How does a binder grip a largely helical surface where aromatic rings lie among small polar groups and charges? It has to cover the greasy parts without stranding groups that need hydrogen bonds. That is the problem this site on Profilin-1 from Entamoeba histolytica poses for a nanobody.

Target: MSWQSYVDSFLVGAGKGMGGAIIGLQGGVWAASANCTPSAQESVAIGTACASNIAGLQQTGVVIGGKKYMITRVDADEGTAMGKKGAEGISIYKTKQAVIIGYFSDASVSAGQNSDATYKCAKYLMDAGY

Starting nanobody: EVQVVESGGGLVQPGGSLRLSCAASGFPSGTKIDIMGWYRQAPGNQHERVAIIFLNGYTYYPDSVKGRFTISRDNAKNTGYLQMNSLKSEDTAVYYCAAHLRPDLEYDYWGQGTQVTVSS

Here is the predicted structure of the unmutated complex.
């Protein structure tokens, strides 16, 4: 078992076409699904932005696997963000040591379902001290 | 020394049931097992994850076993269980139990495996 168990269970397993990633606040991909795999450089950009100024993502967007998502909502107090690229979307949740990214692409999945799955993963990791 | 030991495997006819047990021991006092999981490997295949249970009781099953297999755990005994119902020939494999102590530990503790054979 590994960090991949959290991605597979909480994110991929949450619904059709769903996936996600867990990255460190200073970069590094701890785990990811095939449909949501940041590059090493992308993981550094996302992690450091979330650690320092998550609200700035609204101006920069987020790039994952070469795809740029427009960030449409940020809650800096909660450490969360939501974004989209066409029919695809992401939810971002910052924890103490990591950033949890939830992804969806299927029309049957709402941004709310994706955000809820991302929150549940993040909350479990925060309760374990991450 | 940390040990993970499976039991309960065997030969069963299609449509039958088996219950596997996973006993973990040798952990320092106060240690928590975060994740317990069951994996299987048939000849020529990679390991397939068939059930996971988290410390908070959340579970995950792939579609191949969903509705037929149920994972549970007894945290006081550091023991996990896999109830396998409506068994099919495709479920024939060596079943392994694995335990993980925390997300940032790099070590999984694996059992030796127990054979499950579903055959007429």
């Amino acid at each position: 078992m590994s960090w991949q168990s959290y991605v597979d269970s909480f994110l991929v397993g949450a619904g059709k076409g769903m996936g996600g990633a867990i990255i460190g606040l200073q970069g590094g991909v701890w785990a990811a699904s095939a449909n949501c795999t940041p590059s090493a450089q992308e993981s550094v950009a996302i992690g450091t932005a979330c650690a320092s100024n998550i609200a700035g993502l609204q101006q920069t967007g987020v790039v994952i696997g070469g795809k740029k998502y427009m960030i449409t909502r940020v809650d800096a107090d909660e450490g969360t963000a939501m974004g989209k690229k066409g029919a695809e979307g992401i939810s971002i949740y910052k924890t103490k040591q990591a950033v949890i990214i939830g992804y969806f692409s299927d029309a049957s999945v709402s941004a709310g379902q994706n955000s809820d799955a991302t929150y549940k993963c993040a909350k479990y990791l925060m309760d374990a001290g991450y | 020394e940390v040990q993970v030991v499976e039991s309960g495997g065997g030969l069963v006819q299609p449509g039958g049931s088996l219950r596997l047990s996973c006993a973990a021991s040798g952990f320092p006092s106060g240690t928590k097992i975060d994740i317990m999981g069951w994996y299987r490997q048939a000849p020529g295949n990679q390991h397939e994850r068939v059930a996971i249970i988290f410390l908070n009781g959340y579970t995950y099953y792939p579609d191949s076993v969903k509705g037929r297999f149920t994972i549970s755990r007894d945290n006081a005994k550091n023991t996990g269980y896999l109830q396998m119902n409506s068994l099919k020939s495709e479920d024939t494999a060596v079943y392994y139990c694995a335990a993980h102590l925390r997300p940032d530990l790099e070590y999984d503790y694996w059992g030796q495996g127990t054979q499950v054979t579903v055959s007429s």

Every structure and binding effect here is computed, not measured. Numbering is sequential along each chain and follows no antibody scheme. Each candidate is made from the incumbent, the best design so far, and compared with it.

## Candidate 1

Q: What happens with Y60Q in the binder's CDR2 and P103I in CDR3?

A: Predicted affinity falls. In the incumbent, Y60 lies against target S9 and G13, while P103 nestles among target W3, Y6, L125 and Y130, its backbone hydrogen-bonding to W3. The candidate cannot be placed reliably. Losing either ring could be responsible, and the starting design stays.

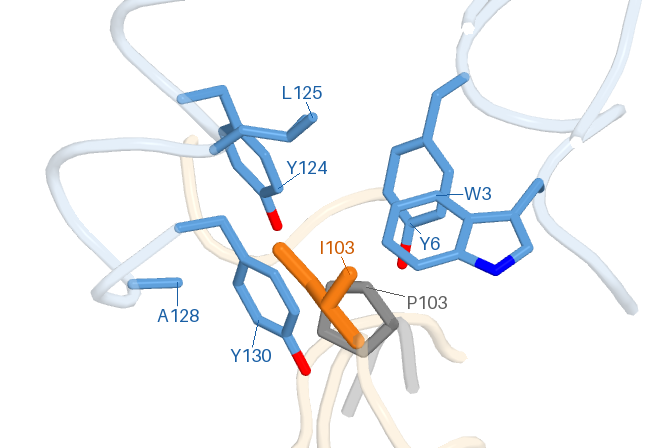
P103I beside target W3, Y6, Y124, L125, A128 and Y130, with the old side chain gray, the new one orange and target residues blue. Throughout, dashed lines are the polar contacts of just the one model drawn; only those that persist from model to model count as bonds in the text.

## Candidate 2

Q: How does K32I, in CDR1, fare?

A: Predicted affinity probably falls, so the replacement is dropped. K32 has no stable contact with the target, yet the pose becomes uncertain with isoleucine. The contacts do not explain this.

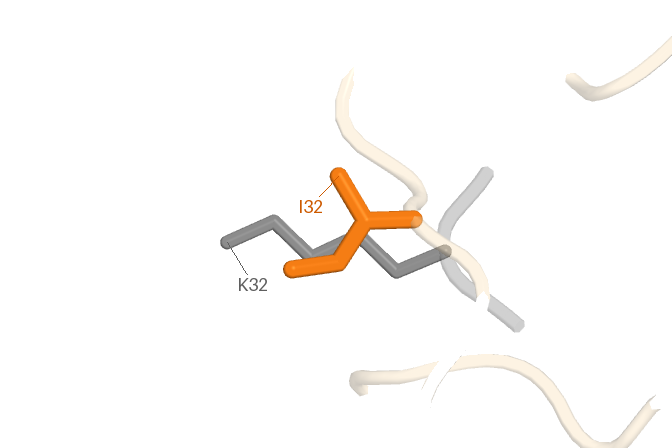
K32I, with no target residue near enough to draw.

## Candidate 3

Q: What follows from F54G in CDR2?

A: Predicted affinity falls, and F54 stays. Its ring rests against target Y6, S9, F10 and Y124, whereas glycine yields no dependable pose. Removing the side chain probably uncovers this aromatic patch and may loosen the loop.

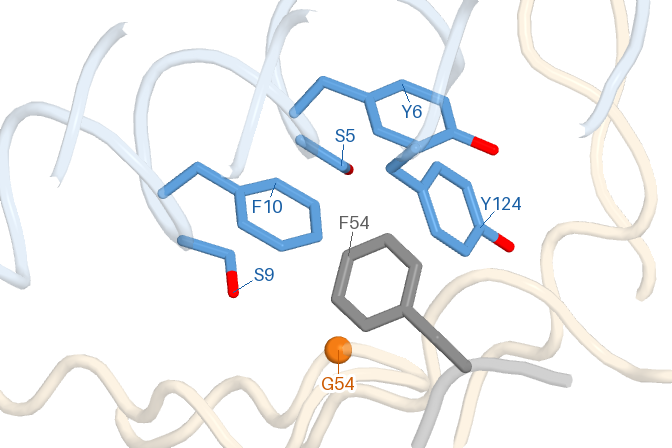
F54G with target S5, Y6, S9, F10 and Y124.

## Candidate 4

Q: What about Y58L in CDR2 together with D104M in CDR3?

A: Predicted affinity holds about level, and neither is kept. Leucine preserves the tyrosine's contact with target F10. D104 both touches and hydrogen-bonds to target Y130, while methionine bonds to it through the backbone. Elsewhere, new packing against target S2 and S5 may offset contacts lost by binder Y60 and P103.

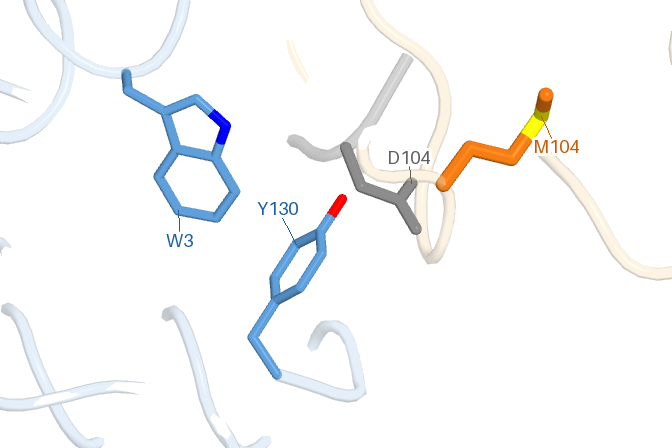
D104M with target W3 and Y130.

## Candidate 5

Q: Which way does F54L, in CDR2, move the prediction?

A: Predicted affinity rises, making this the incumbent. Leucine keeps the contacts with target Y6, F10 and Y124, though not S9. Binder I35 and I52 now reach target S5, while Y60 leaves target G13. A smaller hydrophobic side chain may cover the aromatic patch while letting its neighbours settle closer.

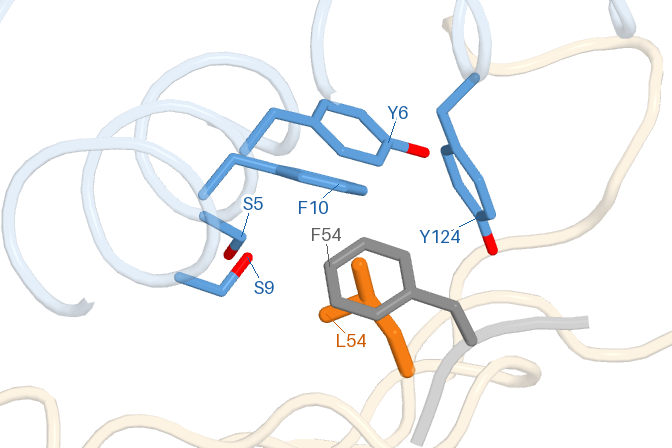
F54L with target S5, Y6, S9, F10 and Y124.

## Candidate 6

Q: What comes of pairing I35N in CDR1 with L54Y in CDR2?

A: Predicted affinity falls sharply, and both are discarded. I35 sits against target S5 and Y6, and L54 against the aromatic patch, but the candidate has no trustworthy pose. Asparagine may be too polar, or tyrosine too bulky; this pairing cannot separate the two.

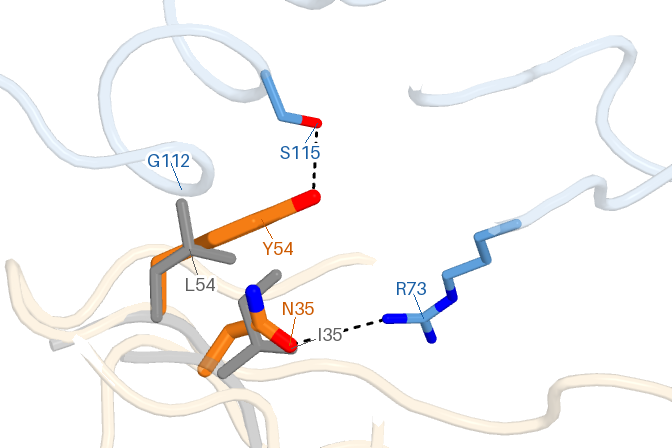
L54Y and I35N with target R73, G112 and S115, the old binder overlaid on the new pose.

## Candidate 7

Q: What does Y58P do in CDR2?

A: Predicted affinity falls, so Y58 remains. Proline still touches target S9 and F10, but binder D34 and N56 lose their packing against target Y124, and I52 against S5, despite gains at target M1 and D8. Proline's constrained backbone may shift the loop.

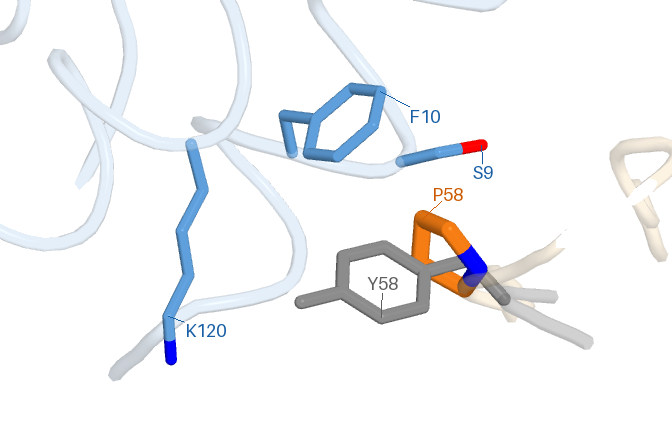
Y58P with target S9, F10 and K120.

## Candidate 8

Q: And Y58I at the same position?

A: Again predicted affinity falls, and the incumbent stands. Isoleucine also meets target S9 and F10, and binder H100 gains a hydrogen bond to target Y6, but L54 loses Y6 and I35 loses S5. Since leucine was tolerated alongside D104M, shape may matter more here than aromaticity.

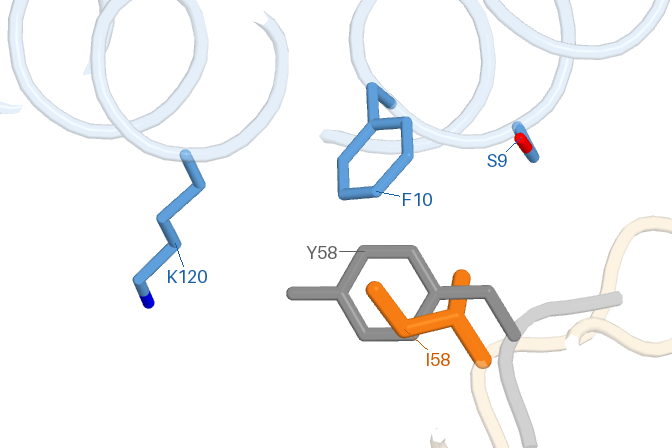
Y58I with target S9, F10 and K120.

## Candidate 9

Q: How does the design respond to R102I in CDR3?

A: With a steep fall in predicted affinity, so arginine stays. R102 has no lasting target contact, yet isoleucine leaves the binder without a reliable placement. Contacts offer no explanation, though an effect on the loop carrying P103 is conceivable.

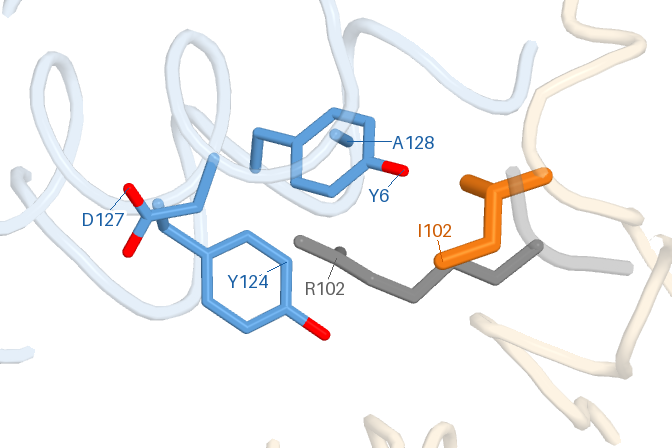
R102I with target Y6, Y124, D127 and A128.

## Candidate 10

Q: What results from T59Q in CDR2 plus E106V in CDR3?

A: Predicted affinity falls, and neither carries forward. Position 59 only grazes target S9 before and after, and position 106 has no consistent contact either way. Binder P103 even gains target A128, so the contacts leave the loss unexplained.

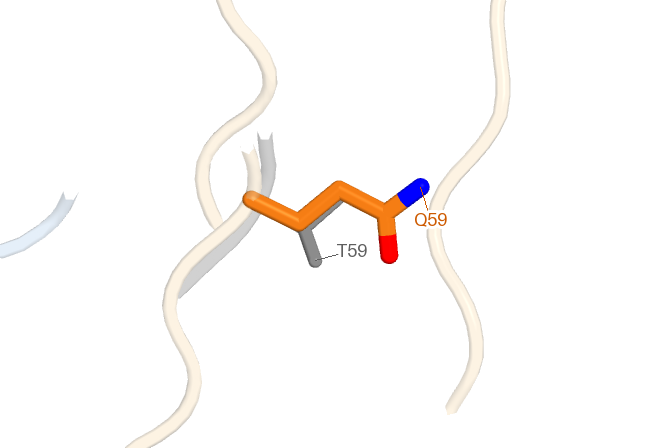
T59Q, with no target residue close enough to show.

## Candidate 11

Q: What is the effect of L105P in CDR3?

A: Predicted affinity is essentially unchanged, and L105 is retained. Leucine merely brushes target S2, and proline makes no regular contact. Binder I35 and Y39 gain packing against target M1, and the L55 backbone bonds to target Y124, so added contacts need not mean improvement.

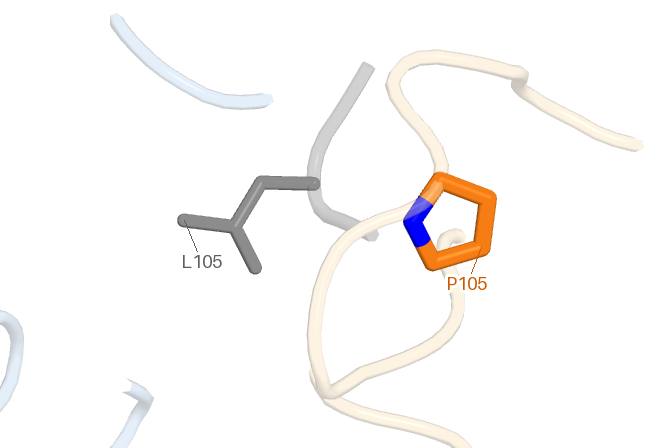
L105P, the old binder overlaid on the new pose, with no target residue near enough to draw.

## Candidate 12

Q: Where does L55R, in CDR2, lead?

A: To a rise in predicted affinity and a new incumbent. Both side chains only skim target Y124, but binder I35, Y39 and H100 now lie against target M1. Arginine may suit a peripheral position better than greasy leucine. The M1 contacts are a doubtful explanation alone, since similar gains accompany L105P.

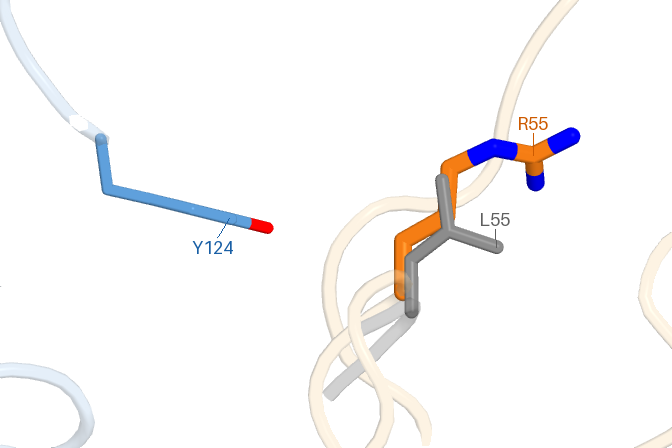
L55R with target Y124.

## Candidate 13

Q: What do H100N and E106G, both in CDR3, do together?

A: Predicted affinity rises, and both join the incumbent. H100 touches target M1 and S2 and hydrogen-bonds to the M1 backbone, whereas asparagine hardly reaches M1. Position 106 still has no stable contact. The contacts do not account for the gain; the loop may sit more comfortably, but neither replacement can be credited alone.

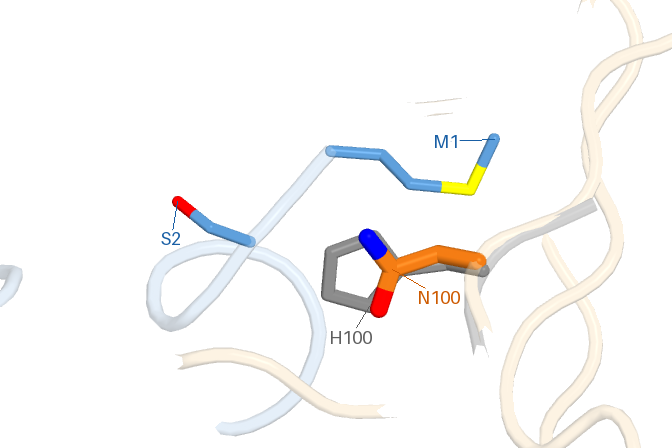
H100N with target M1 and S2.

## Candidate 14

Q: How does I35S, in CDR1, turn out?

A: Predicted affinity falls a long way, and I35 stays. Isoleucine lies against target M1, S5 and Y6, while serine gives no convincing pose. Along with the candidate containing I35N, this suggests a need for hydrophobic bulk here.

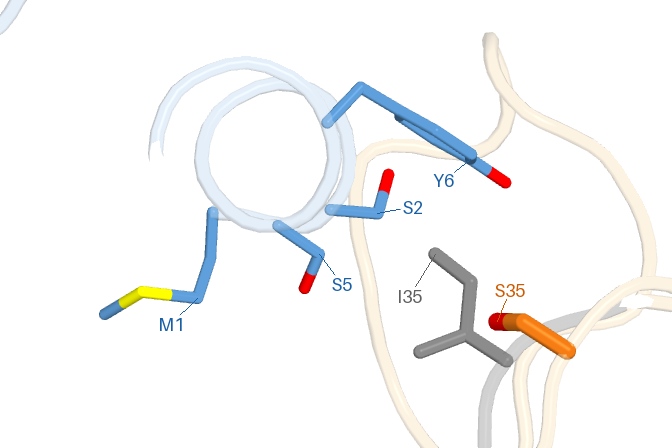
I35S with target M1, S2, S5 and Y6.

## Candidate 15

Q: What happens with R102F in CDR3?

A: Predicted affinity falls, leaving the incumbent in place. Arginine now lightly brushes target Y130, whereas phenylalanine settles against target D127 and A128. Despite other gains, binder P103 loses target W3 and Y6, and Y60 loses S9. The new ring may draw the loop away from more useful contacts.

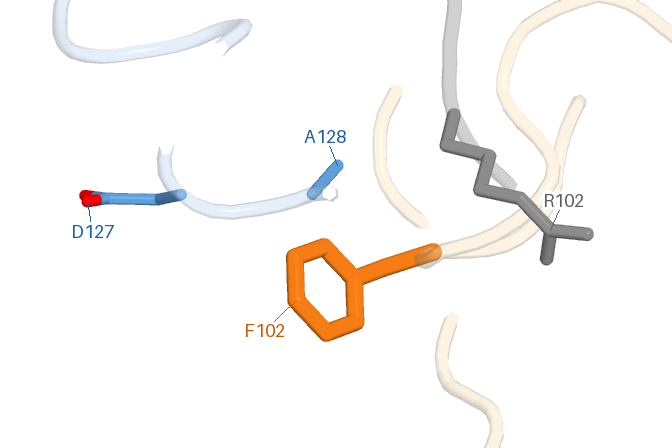
R102F with target D127 and A128, the old binder overlaid on the new pose.

## The resulting design

Candidate 13 is the overall best, carrying F54L, L55R, H100N and E106G. Its predicted affinity is far above that of the start, and its interface is modelled with confidence.

Final nanobody: EVQVVESGGGLVQPGGSLRLSCAASGFPSGTKIDIMGWYRQAPGNQHERVAIILRNGYTYYPDSVKGRFTISRDNAKNTGYLQMNSLKSEDTAVYYCAANLRPDLGYDYWGQGTQVTVSS

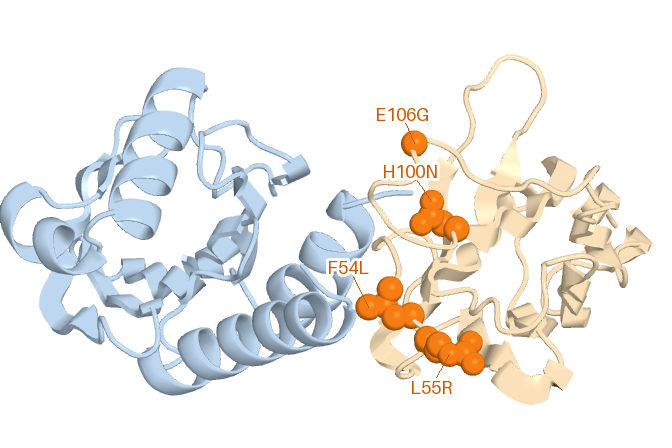
The whole final complex, with the target pale blue, the binder pale orange and side chains that differ from the start as orange spheres.

The predictions favor hydrophobic side chains of the proper size at the centre. Binder I35 covers target M1, S5 and Y6, and L54 covers Y6, S9, F10 and Y124. Binder P103 fits against target S2, W3, Y6 and Y130, though it is never changed alone. Alongside them, binder Y58 and Y60 lie along the target helix around S9.

Polar contacts surround this core. Binder D34 hydrogen-bonds to target Y6 and Y124, D104 to Y130, and D108 to the M1 backbone, while R49 forms a salt bridge with target D8. None of these is tested in isolation. At the binder's margins, the predictions favor arginine at 55 and 102, and N100 paired with G106.

They disfavor small polar residues at binder position 35, glycine at 54, proline or isoleucine at 58, and isoleucine or phenylalanine at 102, where even an arginine with little target contact appears worth keeping.